Student: What is the target, and where does the binder sit?

Tutor: It is a bacterial glycine cleavage system H protein. A nanobody is modelled against a patch of loops, strands and helices that mixes nonpolar and acidic side chains. All structures and changes in binding here come from computation, not experiment.

Student: The target sequence is: MKIPADLYYSPSHEWVRVEGDQAWIGISDYAQHELGDIVFVEMPEPDDELEAGGQLGVIESVKAASTIYSPVGGTVVAINEELEDAPQLINEDPYANYIVVVAMNNPGDLDNLLSAAAYEELCQKEQGGE

The starting nanobody is: QVQLVESGGGLVQAGGSLRLSCAASGFPVRHRMMAWYRQAPGKQRELVAAINFTGLTEYADFVKGRFTISRGNAKNTVYLQMNSLSVEDTAVYYCATHPNFLSGGEPDYWGQGTQVTVSS

A model of the two together, with the target as the first chain:
């Protein structure tokens, strides 16, 4: 499993890249492996307001659907429109294919998130969980 | 092993209060969506309250501000403070945890339940 060291991660398998006051958000390599072939991504609209932990969208694969939760609160400033026609790009490279960009209203939301090391530990426990 | 153990149920007069506790083992409560469900005799189990990893809470419509879900990280415990109880709140209350991912909306682990009985 690929877990880039310079990102924040949620226990629900979203990643965050922080650039200034903006958070770039996608799903992790673990999440896309567990989903399988992604066929649809429901995204919010620019200017939508998100709460930390609130729903930002839905991702659907050939075998399952899952809610995407926003790791941080703020205003949607961009969506990845490429995913409307080519959702499988997330399977090809989940870290290159963000879903949304959020202008954070509270940088303290990052304190709820996991480092790459803590996220790797969480993934290992979930694989070993019974 | 994941284990959830409820406590704090009992008999209470209408208008009264109870505080339920759910002690979790096998995982940190702050890493999963934790929820309280209830089941009255002859009814399906229904969601009462949930709290996710950010602390964002969700409540069923019938709660109407009477109940509060919270968690204590030091004790790895989830709570349900129930105020202004009525006879319709009589049920077995279950602590549950949901997968944060690939959720069909169903919990993957349940406690044994604790009885709450509200007398008029």
């Amino acid at each position: 499993m690929k877990i880039p060291a310079d990102l924040y991660y949620s226990p629900s398998h979203e990643w965050v890249r922080v650039e200034g006051d903006q958070a770039w958000i996608g799903i992790s390599d673990y999440a896309q492996h567990e989903l399988g072939d992604i066929v649809f991504v429901e995204m919010p609209e620019p200017d939508d307001e998100l709460e930390a932990g609130g729903q930002l969208g839905v991702i659907e694969s050939v075998k399952a659907a899952s809610t995407i939760y926003s790791p941080v609160g703020g205003t949607v400033v961009a969506i990845n429109e490429e995913l409307e026609d080519a959702p499988q790009l997330i399977n090809e490279d989940p870290y290159a294919n963000y879903i949304v960009v959020v202008a954070m209203n509270n940088p303290g939301d990052l304190d709820n998130l996991l480092s790459a090391a803590a996220y790797e530990e969480l993934c290992q426990k979930e694989q070993g969980g019974e | 092993q994941v284990q959830l153990v409820e406590s704090g149920g009992g008999l209470v007069q209408a208008g009264g209060s109870l505080r339920l506790s759910c002690a979790a083992s096998g995982f940190p409560v702050r890493h999963r969506m934790m929820a309280w469900y209830r089941q009255a005799p002859g009814k399906q189990r229904e969601l009462v309250a949930a709290i996710n990893f950010t602390g964002l809470t969700e409540y069923a419509d019938f709660v109407k501000g009477r109940f509060t879900i919270s968690r204590g990280n030091a004790k790895n415990t989830v709570y349900l403070q129930m105020n202004s109880l009525s006879v319709e709140d009589t049920a077995v209350y279950y602590c549950a945890t949901h997968p944060n991912f690939l959720s069909g909306g169903e919990p993957d682990y349940w406690g044994q339940g604790t009885q709450v009985t509200v007398s008029s």

Numbering runs sequentially along each chain, without an antibody scheme. What does F53V in the binder's CDR2 do?

Tutor: It is predicted to diminish binding sharply. F53 rests against target S10 and P11, and with valine no reliable pose emerges. A short, branched side chain probably cannot cover that surface.

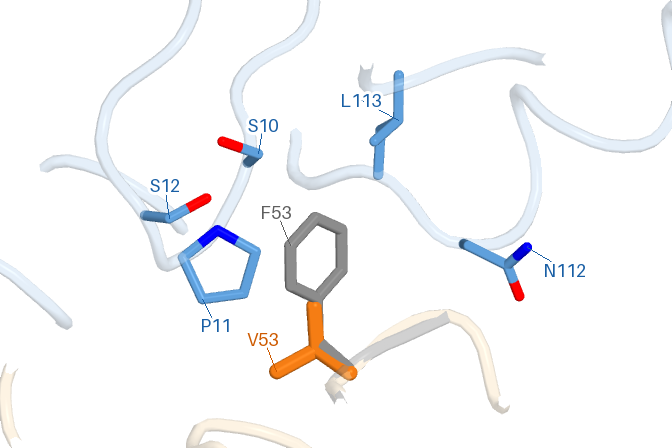
F53V overlaid on the parent's pose near target S10 and P11, with the old side chain gray, the new one orange and target residues blue. Each close-up shows one of several predicted models, with close polar atoms joined by dashes; the description keeps to bonds found in a majority of the models.

Student: What about L56Y/S103F?

Tutor: This variant is predicted to bind far worse. L56 in CDR2 only grazes the target's E51–G54 loop, and S103 in CDR3 brushes target A65. Two added rings may crowd these margins, but the variant's placement is too uncertain to tell.

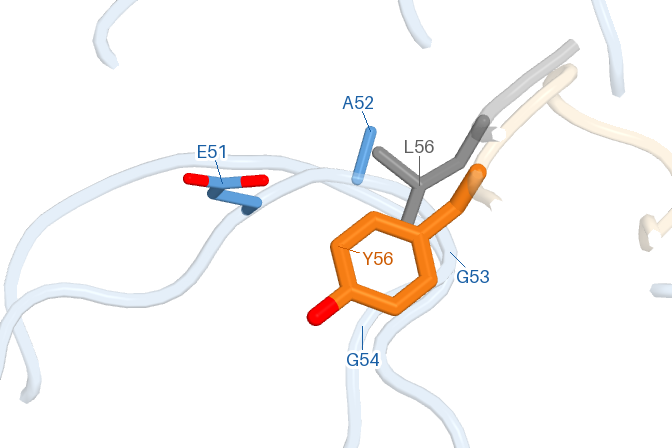
L56Y beside target E51, A52, G53 and G54.

Student: And L56H/F101Y?

Tutor: Predicted binding is again much worse. F101 in CDR3 lies against target H13, A31, E34, L35 and S66. The variant adds a hydroxyl there and a polar ring at 56, and has no dependable pose. Neither mutation can be blamed alone.

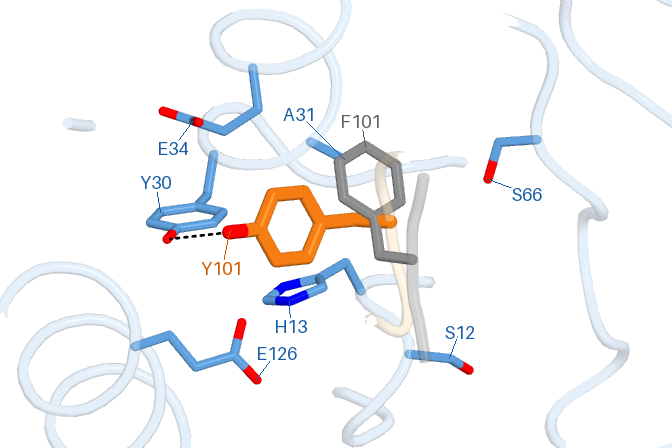
F101Y among target H13, A31, E34 and S66.

Student: How does L102D fare?

Tutor: It is predicted to diminish binding severely, leaving no convincing pose. L102 in CDR3 touches target E34 and L35, and its backbone hydrogen-bonds to S66. Aspartate would shed nonpolar surface and likely repel E34.

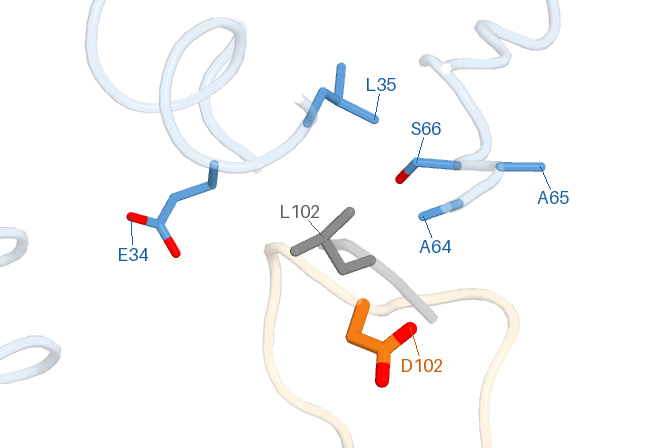
L102D overlaid on the parent's pose near target E34, L35 and S66.

Student: What happens with H31E/L56T?

Tutor: The pair is predicted to bind much worse. H31 in CDR1 leans on target L122, in a helix, whereas the variant cannot be placed reliably. A charge beside leucine may be costly, though threonine at 56 could contribute.

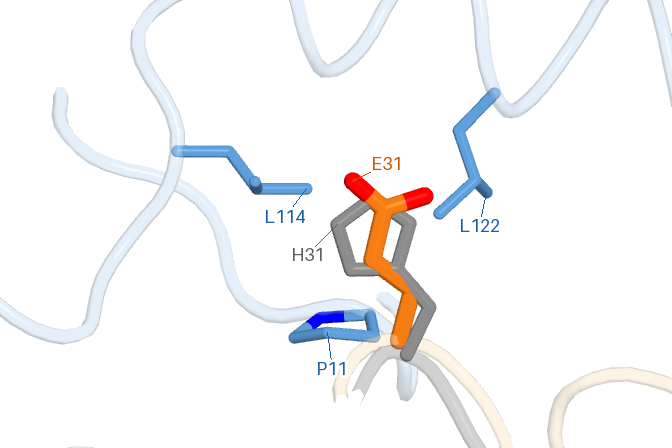
H31E near target P11, L114 and L122.

Student: And H31Y?

Tutor: It is predicted to boost binding, and this variant becomes the parent. Tyrosine keeps target L122 and adds P11 and L114, suggesting that its larger ring covers this nonpolar patch better.

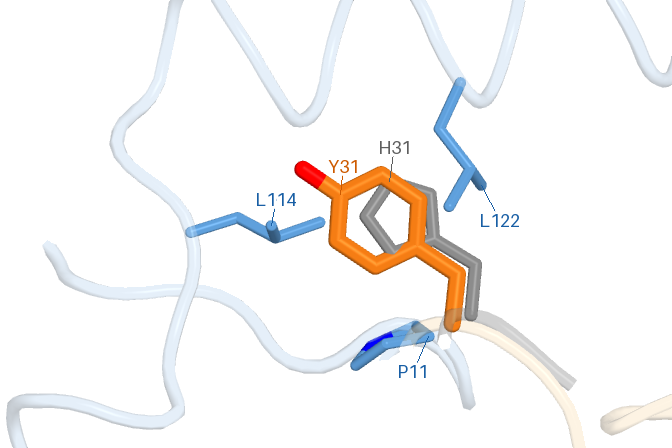
H31Y near target P11, L114 and L122.

Student: What does N100V/F101H do?

Tutor: It is predicted to diminish binding greatly. In the parent's CDR3, N100 meets target P11 and S12, while F101 meets H13, A31, L35 and S66. No trustworthy pose remains, perhaps because 100 loses its amide or 101 becomes smaller and more polar.

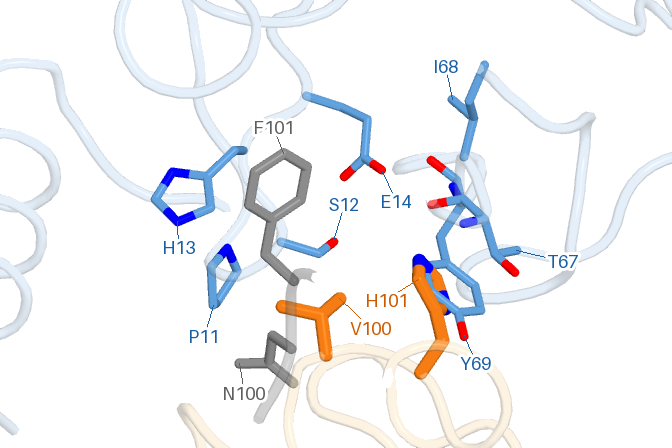
N100V/F101H overlaid on the parent's pose near target P11, S12, H13 and Y69.

Student: How about L56K/L102Q?

Tutor: That variant is predicted to bind far worse, with no settled pose. The parent's L56 lies against target E51 and G53, and L102 against E34 and L35. Lysine might seem suited to E51, but nonpolar contact apparently matters more at one or both positions.

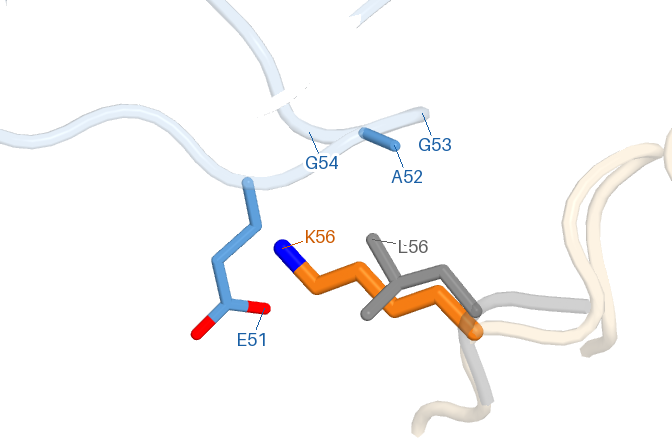
L56K beside target E51, A52, G53 and G54.

Student: And Y31D?

Tutor: It is predicted to bind worse. Tyrosine covers target P11, L114 and L122, while aspartate only skims P11 and L122. It seems too short and polar for this patch.

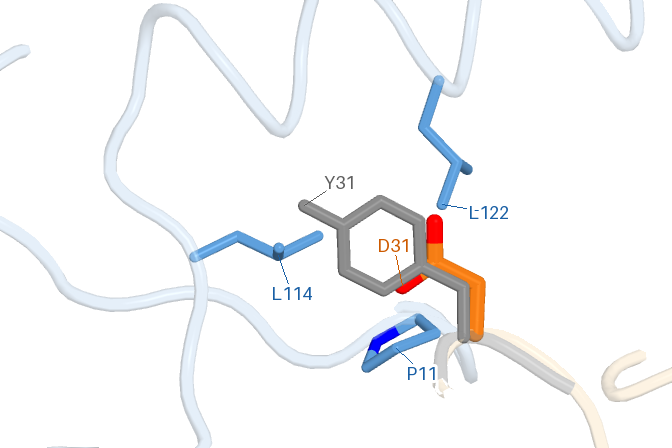
Y31D near target P11, L114 and L122.

Student: What comes of P99R/F101Y, both in CDR3?

Tutor: Together they are predicted to boost binding greatly, giving the new parent. P99 has no steady contact, but R99 reaches target E130, plausibly helped by opposite charges. The pose shifts, and the ring at 101 trades target H13, A31, L35 and S66 for P11, S12 and Y69. Binder M33 gains target Y69, L102 gains H13, and N100 loses P11 but gains E126. Since F101Y also appears in the poorly ranked L56H/F101Y, its value may depend on its partners.

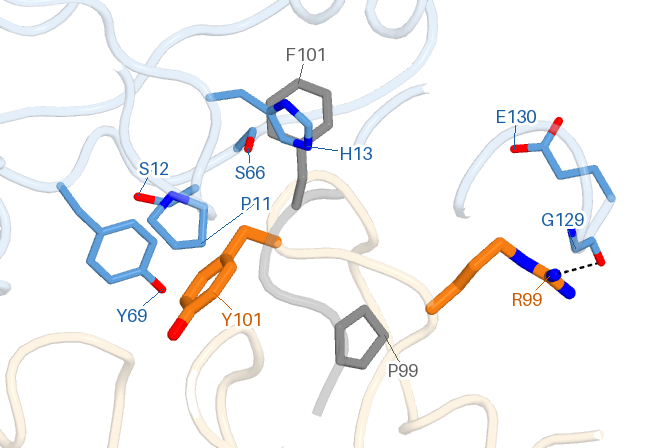
P99R/F101Y with target P11, S12, Y69 and E130.

Student: What about T54Y/Y101F?

Tutor: It is predicted to bind much worse, and its pose is unresolved. T54 in CDR2 sits against target A52 and G53, hydrogen-bonding to the A52 backbone, and tyrosine may be too bulky there. Y101F also removes a hydroxyl from the ring beside target P11, S12 and Y69.

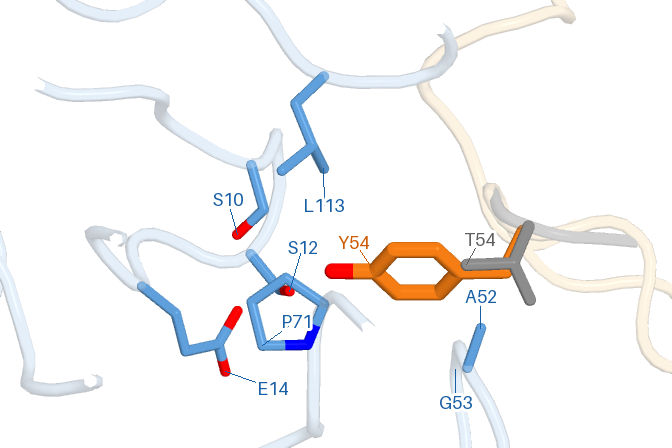
T54Y near target A52, G53 and P71.

Student: And Y31L/F53Y?

Tutor: This pair is predicted to bind better and is carried forward. L31 keeps target P11 and L122 but loses L114. Y53 keeps target S10 and P11, exchanging S12 for N112 and L113. That longer reach may help, though neither mutation is tested alone.

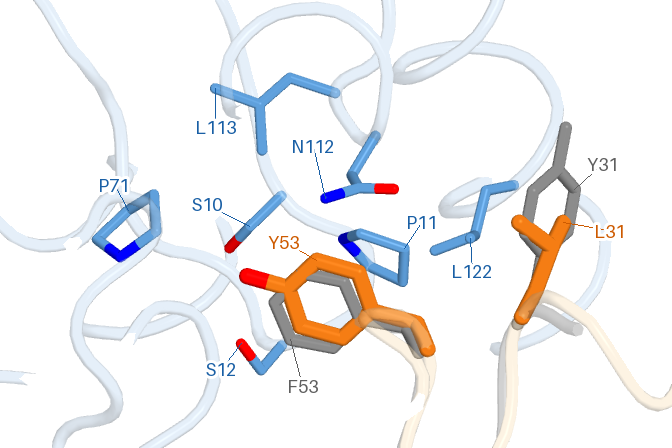
Y31L/F53Y with target S10, P11, N112, L113 and L122.

Student: How does Y53T/N100R compare?

Tutor: It is predicted to diminish binding steeply, with no credible pose. Threonine probably cannot span target S10, P11, N112 and L113 as Y53 does. Arginine could complement target E126, which N100 touches, but any such benefit fails to rescue the pair.

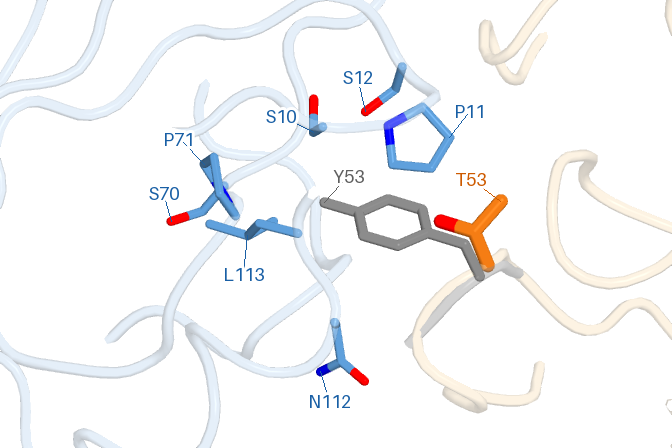
Y53T overlaid on the parent's pose near target S10, P11, N112 and L113.

Student: And N100L by itself?

Tutor: It is predicted to bind far worse. Both side chains touch target E126, so the contacts don't explain the drop. A polar amide may simply suit that acidic neighbour better.

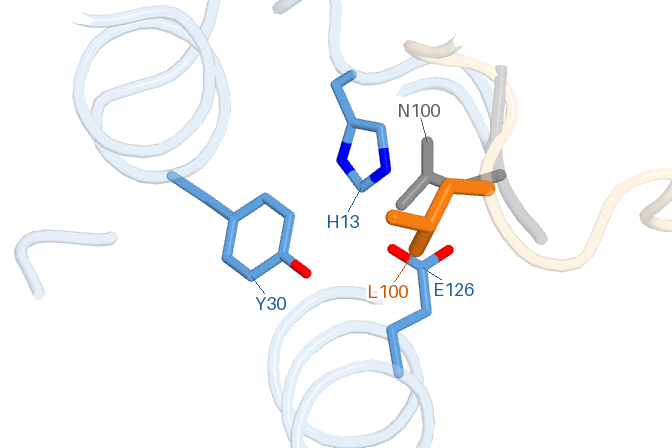
N100L near target H13, Y30 and E126.

Student: What does R30S/Y101T do?

Tutor: Binding is predicted to diminish markedly. R30 in CDR1 grazes target L114, while serine makes no lasting contact. Y101 lies against target P11, S12 and Y69, whereas threonine only brushes S12, H13 and S66. The lost ring is a plausible cause, but it isn't isolated.

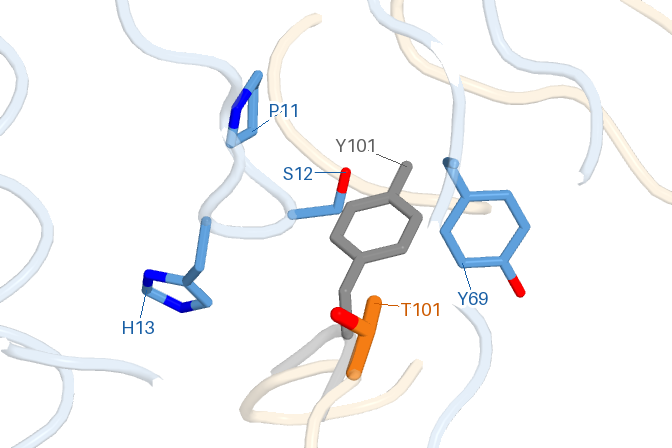
Y101T near target P11, S12, H13 and Y69.

Student: What about M33I/Y101I?

Tutor: This variant is predicted to bind much worse. In CDR1, M33 rests on target Y69, which I33 scarcely reaches. I101 keeps target S12 and Y69 but loses P11. Branched side chains may fit poorly here, and R99's new contacts with target E126 and G129, including a hydrogen bond to the G129 backbone, don't compensate.

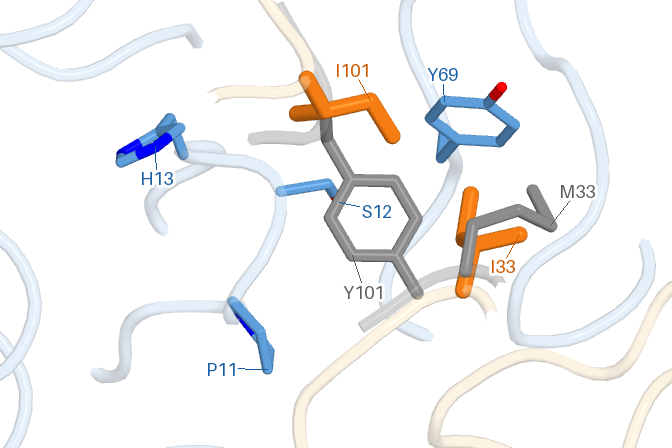
M33I/Y101I with target P11, S12, H13 and Y69.

Student: And L31T/Y53L?

Tutor: These are predicted to diminish binding heavily, leaving the pose uncertain. L31 and Y53 both touch target P11, with L31 extending to L122 and Y53 to S10, N112 and L113. Smaller replacements probably cover less of this surface.

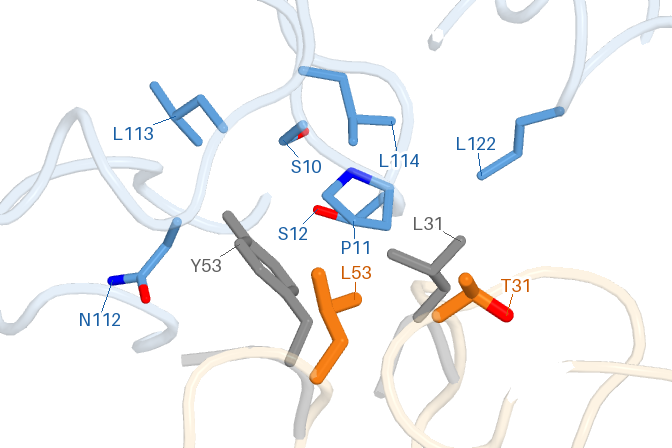
L31T/Y53L overlaid on the parent's pose near target P11, N112, L113 and L122.

Student: Which design is best overall?

Tutor: The Y31L/F53Y variant, which differs from the start by H31L/F53Y/P99R/F101Y. It is predicted to bind far better than the start, with a confidently modelled interface.

Its sequence is: QVQLVESGGGLVQAGGSLRLSCAASGFPVRLRMMAWYRQAPGKQRELVAAINYTGLTEYADFVKGRFTISRGNAKNTVYLQMNSLSVEDTAVYYCATHRNYLSGGEPDYWGQGTQVTVSS

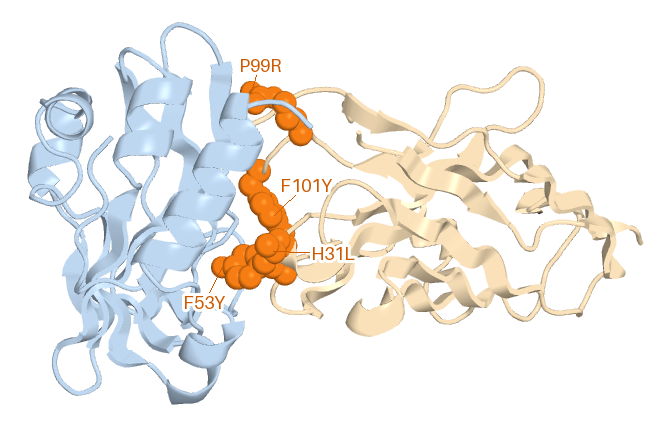
The whole final complex, with the target pale blue, the binder pale orange and side chains that differ from the start as orange spheres.

Student: So what does this target want from a binder?

Tutor: The predictions favor surrounding target P11 with leucine or tyrosine at binder position 31, an aromatic ring at 53, and tyrosine at 101 in combination with R99. M33 joins Y101 against target Y69, while L102 supplies nonpolar contact with target H13, Y30, A31 and E34.

At the target's acidic C-terminal end, they favor basic and polar partners: binder R32 forms a salt bridge with E130, R99 hydrogen-bonds to the E126 backbone, and N100 rests against E126. In CDR2, compact N52 and T54 hydrogen-bond to the backbones of target G53 and A52 respectively, with L56 alongside.

They disfavor acidic residues at 31 or 102, leucine at 100 and valine at 53. Paired mutations also argue, less directly, against losing the ring at 101, enlarging 54 or replacing L56.